Changing a helical minibinder against a DinB-like protein

The target is a DinB-like domain-containing protein from Chloroflexota, possibly a single domain of it. Every structure and binding effect described here is predicted by computation, not measured.

Target sequence: MSDASVLRAATPRPELIRTLAATPELVEAMLLSASETSLDTAVPGEWSARVVTAHLRDDEFMVMRLRLERMLVEDAPALVPFDESAWAASRWTGRDTIDDLVADLRMQRAASLHILTRLSDADWVRLGTQPEIGTFDIHWWVEHWVRHDVNHLDQVATSLGLTR

Starting design: MFEIKSPEDFLESLELTEEARDSGDKEALDKLSKAKKKYFKENPKAALDFIKAIKEELKKEEK

Modelled complex:
């Protein structure tokens, strides 16, 4: 496999891990600052803050950590695409209180951080493939993970009317 | 860490939280959790400022 065809990242690995550790705290801070009615307010065609937060919780185990774990044990596995819109539309909502969302998100992220903080240099360069993305290493995947967090943190802030 | 007064203190608290979790230090985890909650309550724009800072850092790494 040619290095020219592999997506890689330049952001320092410790910086990525610190940023991932911040996400549950940033989400909690924004959600607790908002009125209960604003949690379910949405611009047409967009997710409410409650839905975005539930997506962050669910994507963690359905996509982000699952792909990481497969890349650690398989040789360049073919990773499965995930339809997040279909999942969000049909998911179980019995754990969607603000307290449950935050507690669950924190628990999910802690499990991911437990793996990430133990990776060797050799682990960080292991590969995965996904038909809509291409070929990438774990370093790139973790940077993608951070970018995904940031996009959804912006989305939460916007849905709550907190943007400047 | 008993008090968080700055963005740098918050970032340090994240590392301390992982260390406390790894060692099973529940008292430290509780104190860190309370300090983080207090920081954001006293600094209501801090979360937005962090999001902006992370976005700016990611832009630098794309060069």

The starting design is a 63-residue binder with three helices. On helix 1, F10 and L14 cover the target's A21, A22 and E25 between them, and D22 forms a salt bridge with target R118. On helix 2, K36 pairs with target E25, and F40 rests on target L26 and A29. Helix 3 lays L48, F50, I51, I54 and L58 along a largely nonpolar target surface, while K55 and E62 pair with the target's D154 and R147.

1. The first candidate changes D to E at position 22, L to Y at 48 and L to D at 58. Predicted affinity goes down. Binder Y48 gains a hydrogen bond to target D154, but E22 loses the salt bridge to target R118, and D58 gives up leucine's packing on target V146 and R147. A short, charged side chain is probably a poor cover for that valine.

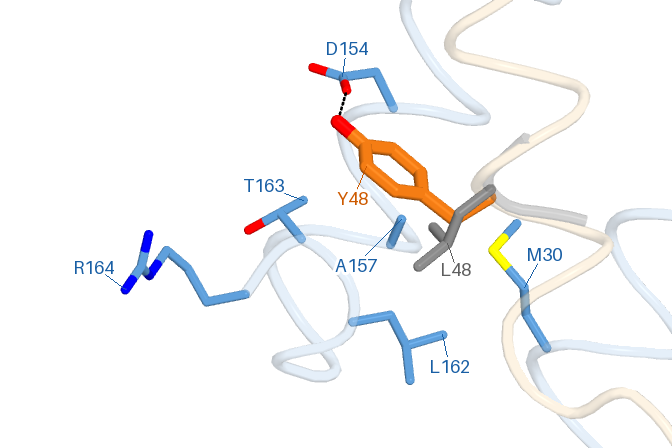
L to Y at 48 near target D154, A157 and T163, with the old side chain gray, the new one orange and target residues blue. Each close-up shows one of several predicted models, with close polar atoms joined by dashes; the discussion ignores those that don't recur across predictions.

2. Next come L to V at position 14, E to D at 18, K to E at 37 and I to L at 54. Against the best design so far, this candidate is at a large predicted disadvantage. Binder V14 and L54 keep their predecessors' partners, but the shorter D18 hardly reaches target L113, and the neighboring R21 and D22 lose their target contacts. That end of helix 1 may have loosened.

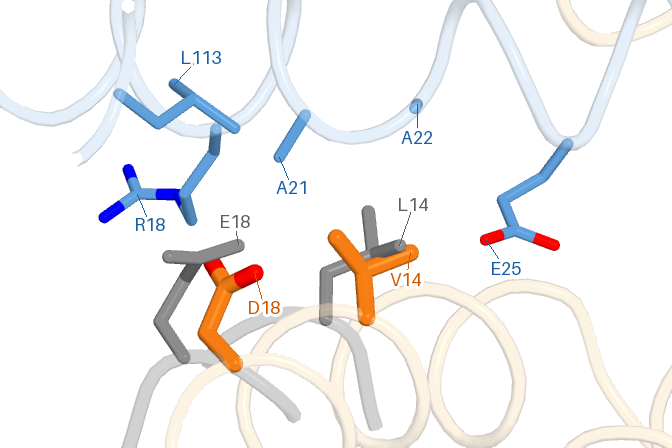
L to V at 14 and E to D at 18, near target A21, A22 and L113.

3. With F to Y at position 10, D to E at 22 and E to K at 61, the candidate is expected to bind much less tightly. Binder Y10 hydrogen-bonds to target E25, and K61 pairs with target E15. However, E22 has no stable partner, and the binder's E18 and R21 lose their packing. The new polar contacts apparently cannot compensate.

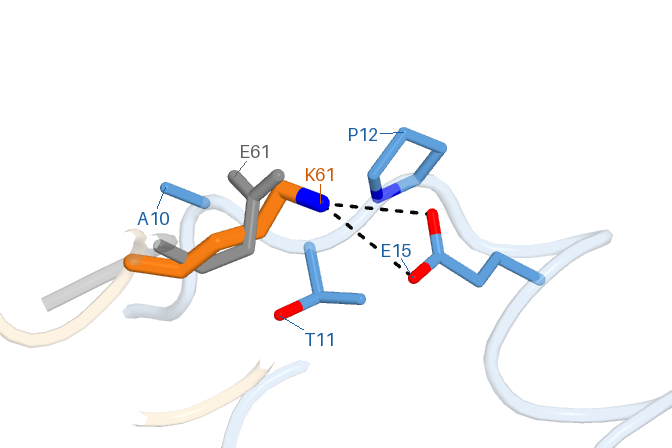
E to K at 61, near target T11 and E15.

4. Changing E to V at position 15, R to L at 21, K to R at 37 and K to H at 55 looks like a big step backward in the prediction. Binder R37 gains a salt bridge to target E28, while L21 only grazes target A110. H55 hydrogen-bonds to target D154 where lysine made a salt bridge, and since histidine is mostly uncharged, that attraction is plausibly weaker.

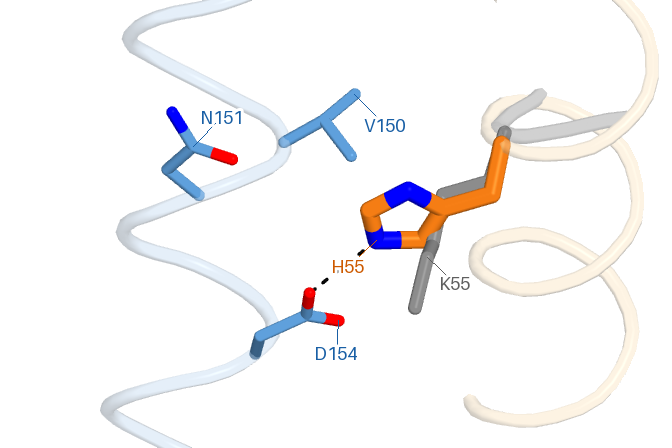
K to H at 55, near target V150 and D154.

5. This candidate changes F to L at position 40, I to V at 51 and K to E at 55. Predicted affinity falls sharply, and no reliable bound arrangement emerges. The old contacts suggest why: valine offers less bulk to target M30 and L153, and glutamate would put a negative charge beside target D154.

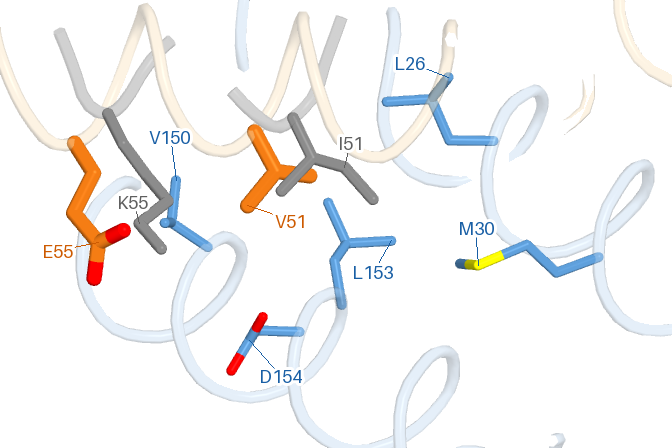
I to V at 51 and K to E at 55, near target M30, L153 and D154.

6. The changes are L to M at position 14, K to L at 37, L to V at 48 and E to M at 57. The computed comparison strongly favors the best design so far. Binder M14 and V48 keep the old partners, and M57 removes a like-charge encounter with target E15. The binder's E18 and E62 lose packing, but the contacts do not readily explain so large a drop.

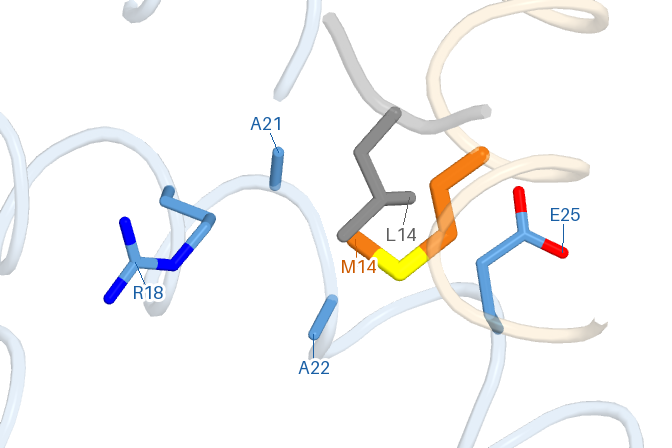
L to M at 14, near target A21, A22 and E25.

7. A candidate with L to D at position 14, E to D at 18 and K to N at 37 is predicted to bind far more weakly. Its placement on the target is uncertain. Binder L14 covered target A21 and A22, whose methyl groups offer a charged aspartate nothing in return for shedding its water, so that change is a reasonable suspect.

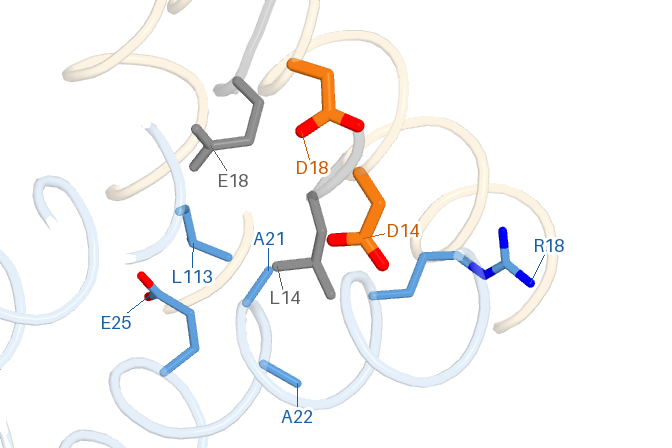
L to D at 14 and E to D at 18, laid onto the earlier design's pose near target A21, A22 and L113.

8. Changing E to V at position 15, F to L at 40 and I to V at 54 looks like a wash in the prediction. Binder L40 still covers target L26 and A29, V54 still meets target T19 and V150, and V15 now rests against target R18. Smaller nonpolar residues seem tolerable at 40 and 54 in this combination. The starting design remains the best so far.

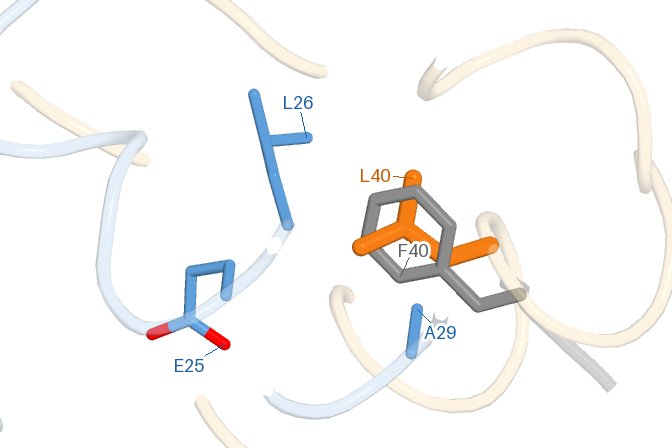
F to L at 40, near target E25, L26 and A29.

9. Here the changes are L to W at position 14, R to F at 21, I to V at 51 and L to I at 58. Modelled affinity drops steeply, with no dependable docking. All the new residues are hydrophobic, so shape may be the problem: tryptophan could crowd target A21 and A22, and isoleucine branches differently against target V146. Binder V51 also featured when candidate 5 could not be placed.

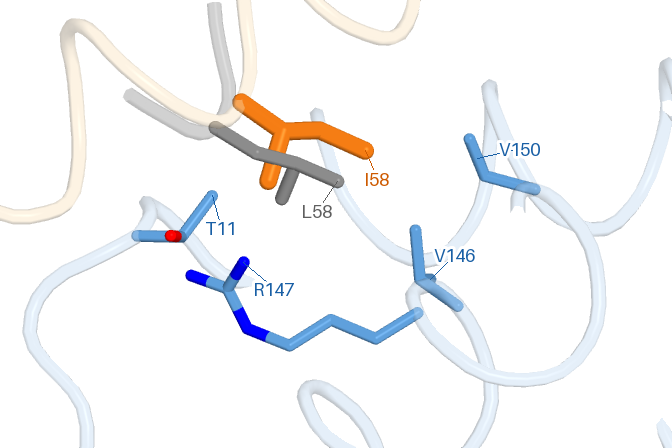
L to I at 58, near target V146 and R147.

10. This candidate has D to Q at position 22, K to N at 36, A to L at 47 and K to N at 55. The best design so far holds a wide predicted lead. Binder L47 packs against target L26, A29 and M30, though I51 loses its contact with that methionine. The neutral amides forfeit the salt bridges to target R118, E25 and D154, which probably outweighs Q22's new hydrogen bond to target T117.

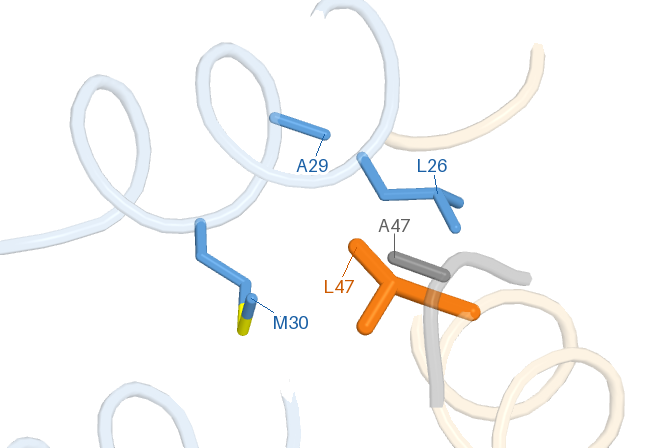
A to L at 47, near target L26, A29 and M30.

11. With R to V at position 21, A to W at 47 and I to N at 54, binding is expected to be far weaker. The binder finds no convincing position. Its A47 sat just within reach of target L26, A29 and M30, a gap that tryptophan may overfill, and asparagine would bring a polar group against target V150.

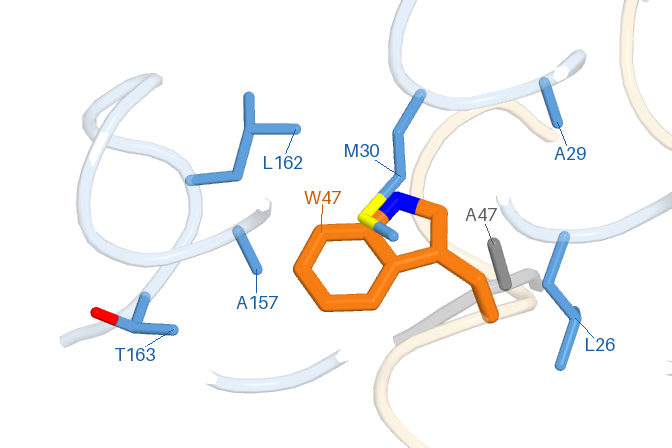
A to W at 47, near target L26, A29 and M30.

12. Changing L to M at position 14, K to E at 36 and F to R at 50 comes out as a major predicted setback. Binder M14 keeps leucine's partners, but E36 turns a salt bridge with target E25 into a like-charge pairing. R50 still touches target L26, though it brings a charge to a greasy spot. Either charge could be costly.

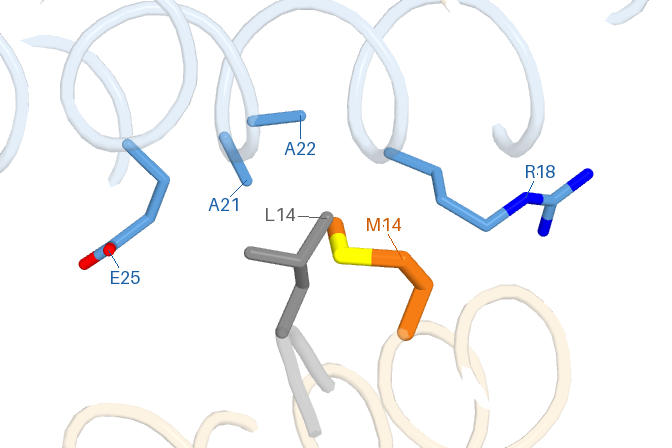
L to M at 14, near target A21 and A22.

13. The next candidate changes L to E at position 14, D to E at 22, K to G at 55 and E to L at 61. Predicted affinity is sharply down, and the binding geometry is unresolved. An acid again replaces the leucine over target A21 and A22. Glycine removes the side chain that paired with target D154 and may also destabilize helix 3.

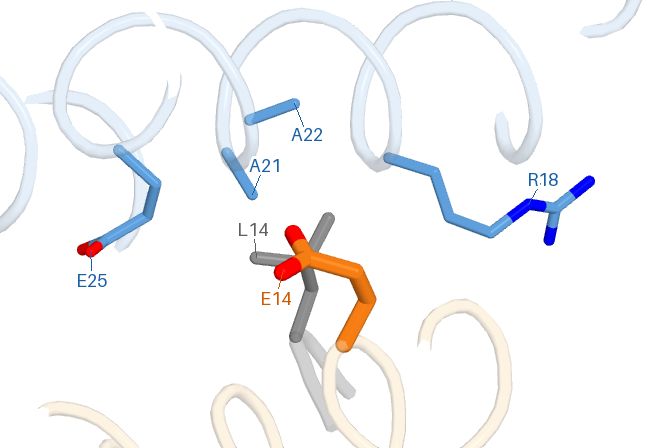
L to E at 14, laid onto the earlier design's pose near target A21, A22 and E25.

14. The changes are F to A at position 10, K to I at 55, E to Q at 57 and L to V at 58. The prediction heavily favors the best design so far and yields no trustworthy complex. Alanine and valine would leave less to pack against target A22 and V146, respectively, and isoleucine cannot pair with target D154.

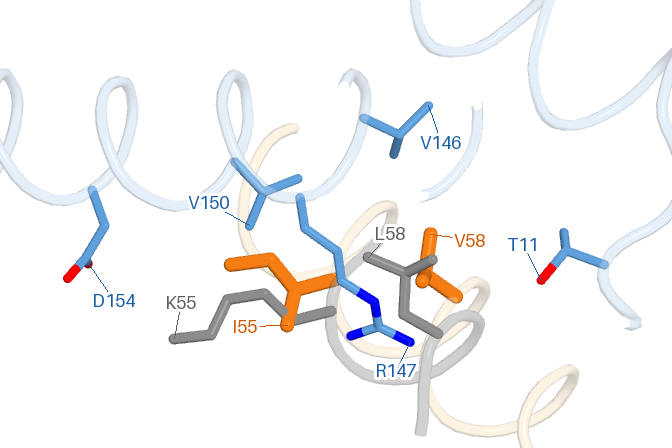
L to V at 58 and K to I at 55, near target V146, V150 and D154.

15. A candidate with E to D at position 15, S to A at 33, F to V at 50 and E to R at 57 is predicted to bind more tightly. Binder D15 forms a salt bridge with target R18. R57 turns repulsion from target E15 into a salt bridge, despite lying near target R18. V50 still touches target L26, and A33 makes no lasting contact. Better charge matching is the likely reason, though no change is tested alone. All four carry forward as the best design so far.

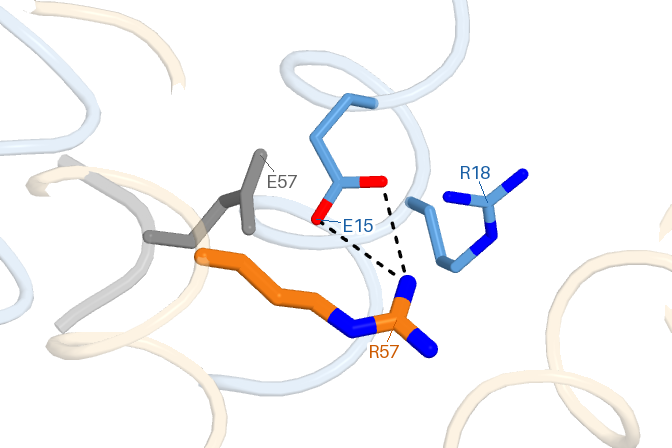
E to R at 57, near target E15 and R18.

16. Changing E to D at position 18, D to E at 22 and L to K at 58 looks like a step backward in the model. The binder's acids at 18 and 22 only brush the target, before and after. The clearer difference is K58, which abandons target V146 and sits near the positive target R147. As with aspartate earlier, a charge seems a poor substitute for this leucine.

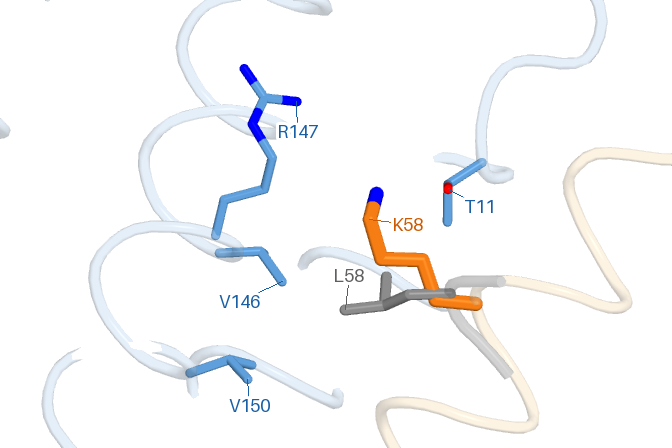
L to K at 58, near target V146 and R147.

17. This candidate changes E to L at position 18, E to L at 61 and E to S at 62. Predicted affinity goes up. Binder L18 packs on target A21, and L61 settles against target E15, while S62 gives up the salt bridge to target R147. Added nonpolar packing and less negative charge near target E15 may more than repay that loss. These three changes join the best design so far.

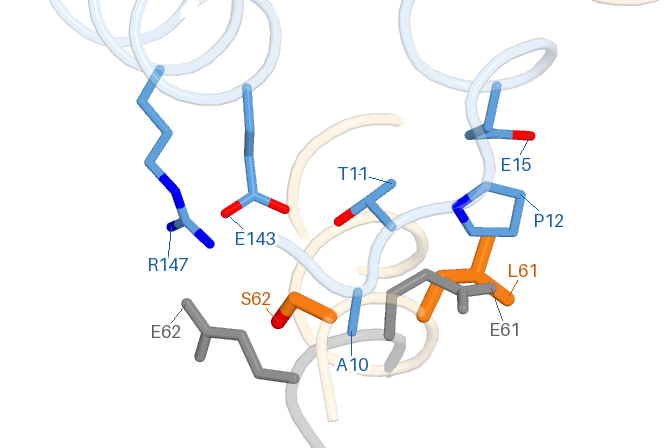
E to L at 61 and E to S at 62, near target T11, E15 and R147.

18. The changes D to E at position 15, V to F at 50, R to E at 57 and L to E at 61 restore starting residues. The predicted advantage stays with the best design so far. Binder E15 still pairs with target R18, and F50 still meets target L26. However, E57 again faces the like-charged target E15, and E61 shifts from that residue to target T11. This points toward 57 and 61, although binder L18 also loses target A21.

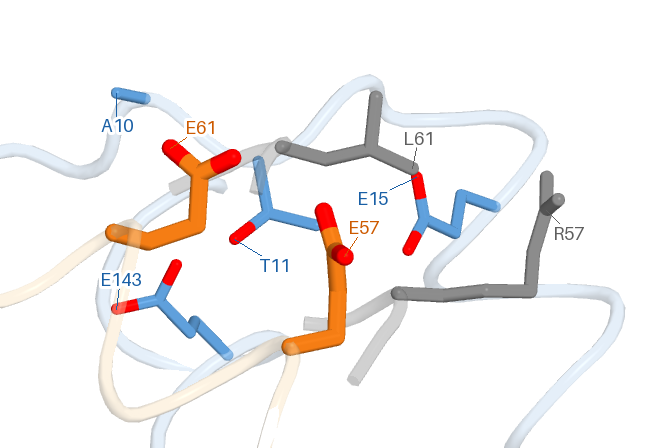
L to E at 61 and R to E at 57, near target T11 and E15, with the old binder laid onto the new pose.

19. With L to Y at position 11, F to I at 40, K to E at 45 and L to K at 61, the candidate is expected to bind much more weakly. Binder Y11 adds hydrogen bonds to target T19 and the backbone of target E15, and E45 pairs with target R164. Meanwhile I40 loses target L26, K61 leaves target E15, and L48 loses target T163 and R164. The lost packing seems to count for more.

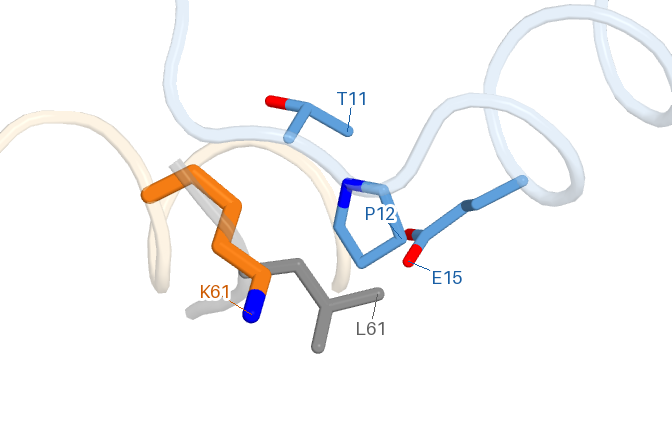
L to K at 61, near target T11, P12 and E15.

The best design overall is candidate 17, which includes the changes from candidate 15. It is predicted to bind far better than the start, with a confidently modelled interface.

Final design: MFEIKSPEDFLESLDLTLEARDSGDKEALDKLAKAKKKYFKENPKAALDVIKAIKERLKKLSK

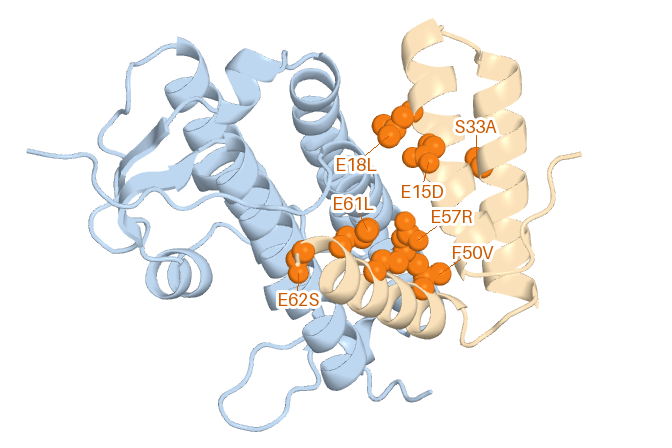
The whole final complex, with the target pale blue, the binder pale orange and side chains that differ from the start as orange spheres.

Because changes always come in groups, lessons about single positions are inferences. The predictions favor a nonpolar core: binder F10 against target E25, leucines at 14 and 18 over target A21, F or L at 40 and a hydrophobic residue at 50 on target L26, I51 on target M30 and L153, and L58 on target V146. Binder L48 covers target L162, I or V at 54 meets target T19, and L61 rests on target E15.

Around that core, the predictions favor matched charges: acids at binder positions 15 and 22 for target R18 and R118, lysines at 36 and 55 for target E25 and D154, and arginine at 57 for target E15. The salt bridge from position 62 appears dispensable. They disfavor charges at 14 or 58, bulky residues at 47, shrinking I51, replacing K55, acids facing the target's acids, and trading established packing for new polar contacts.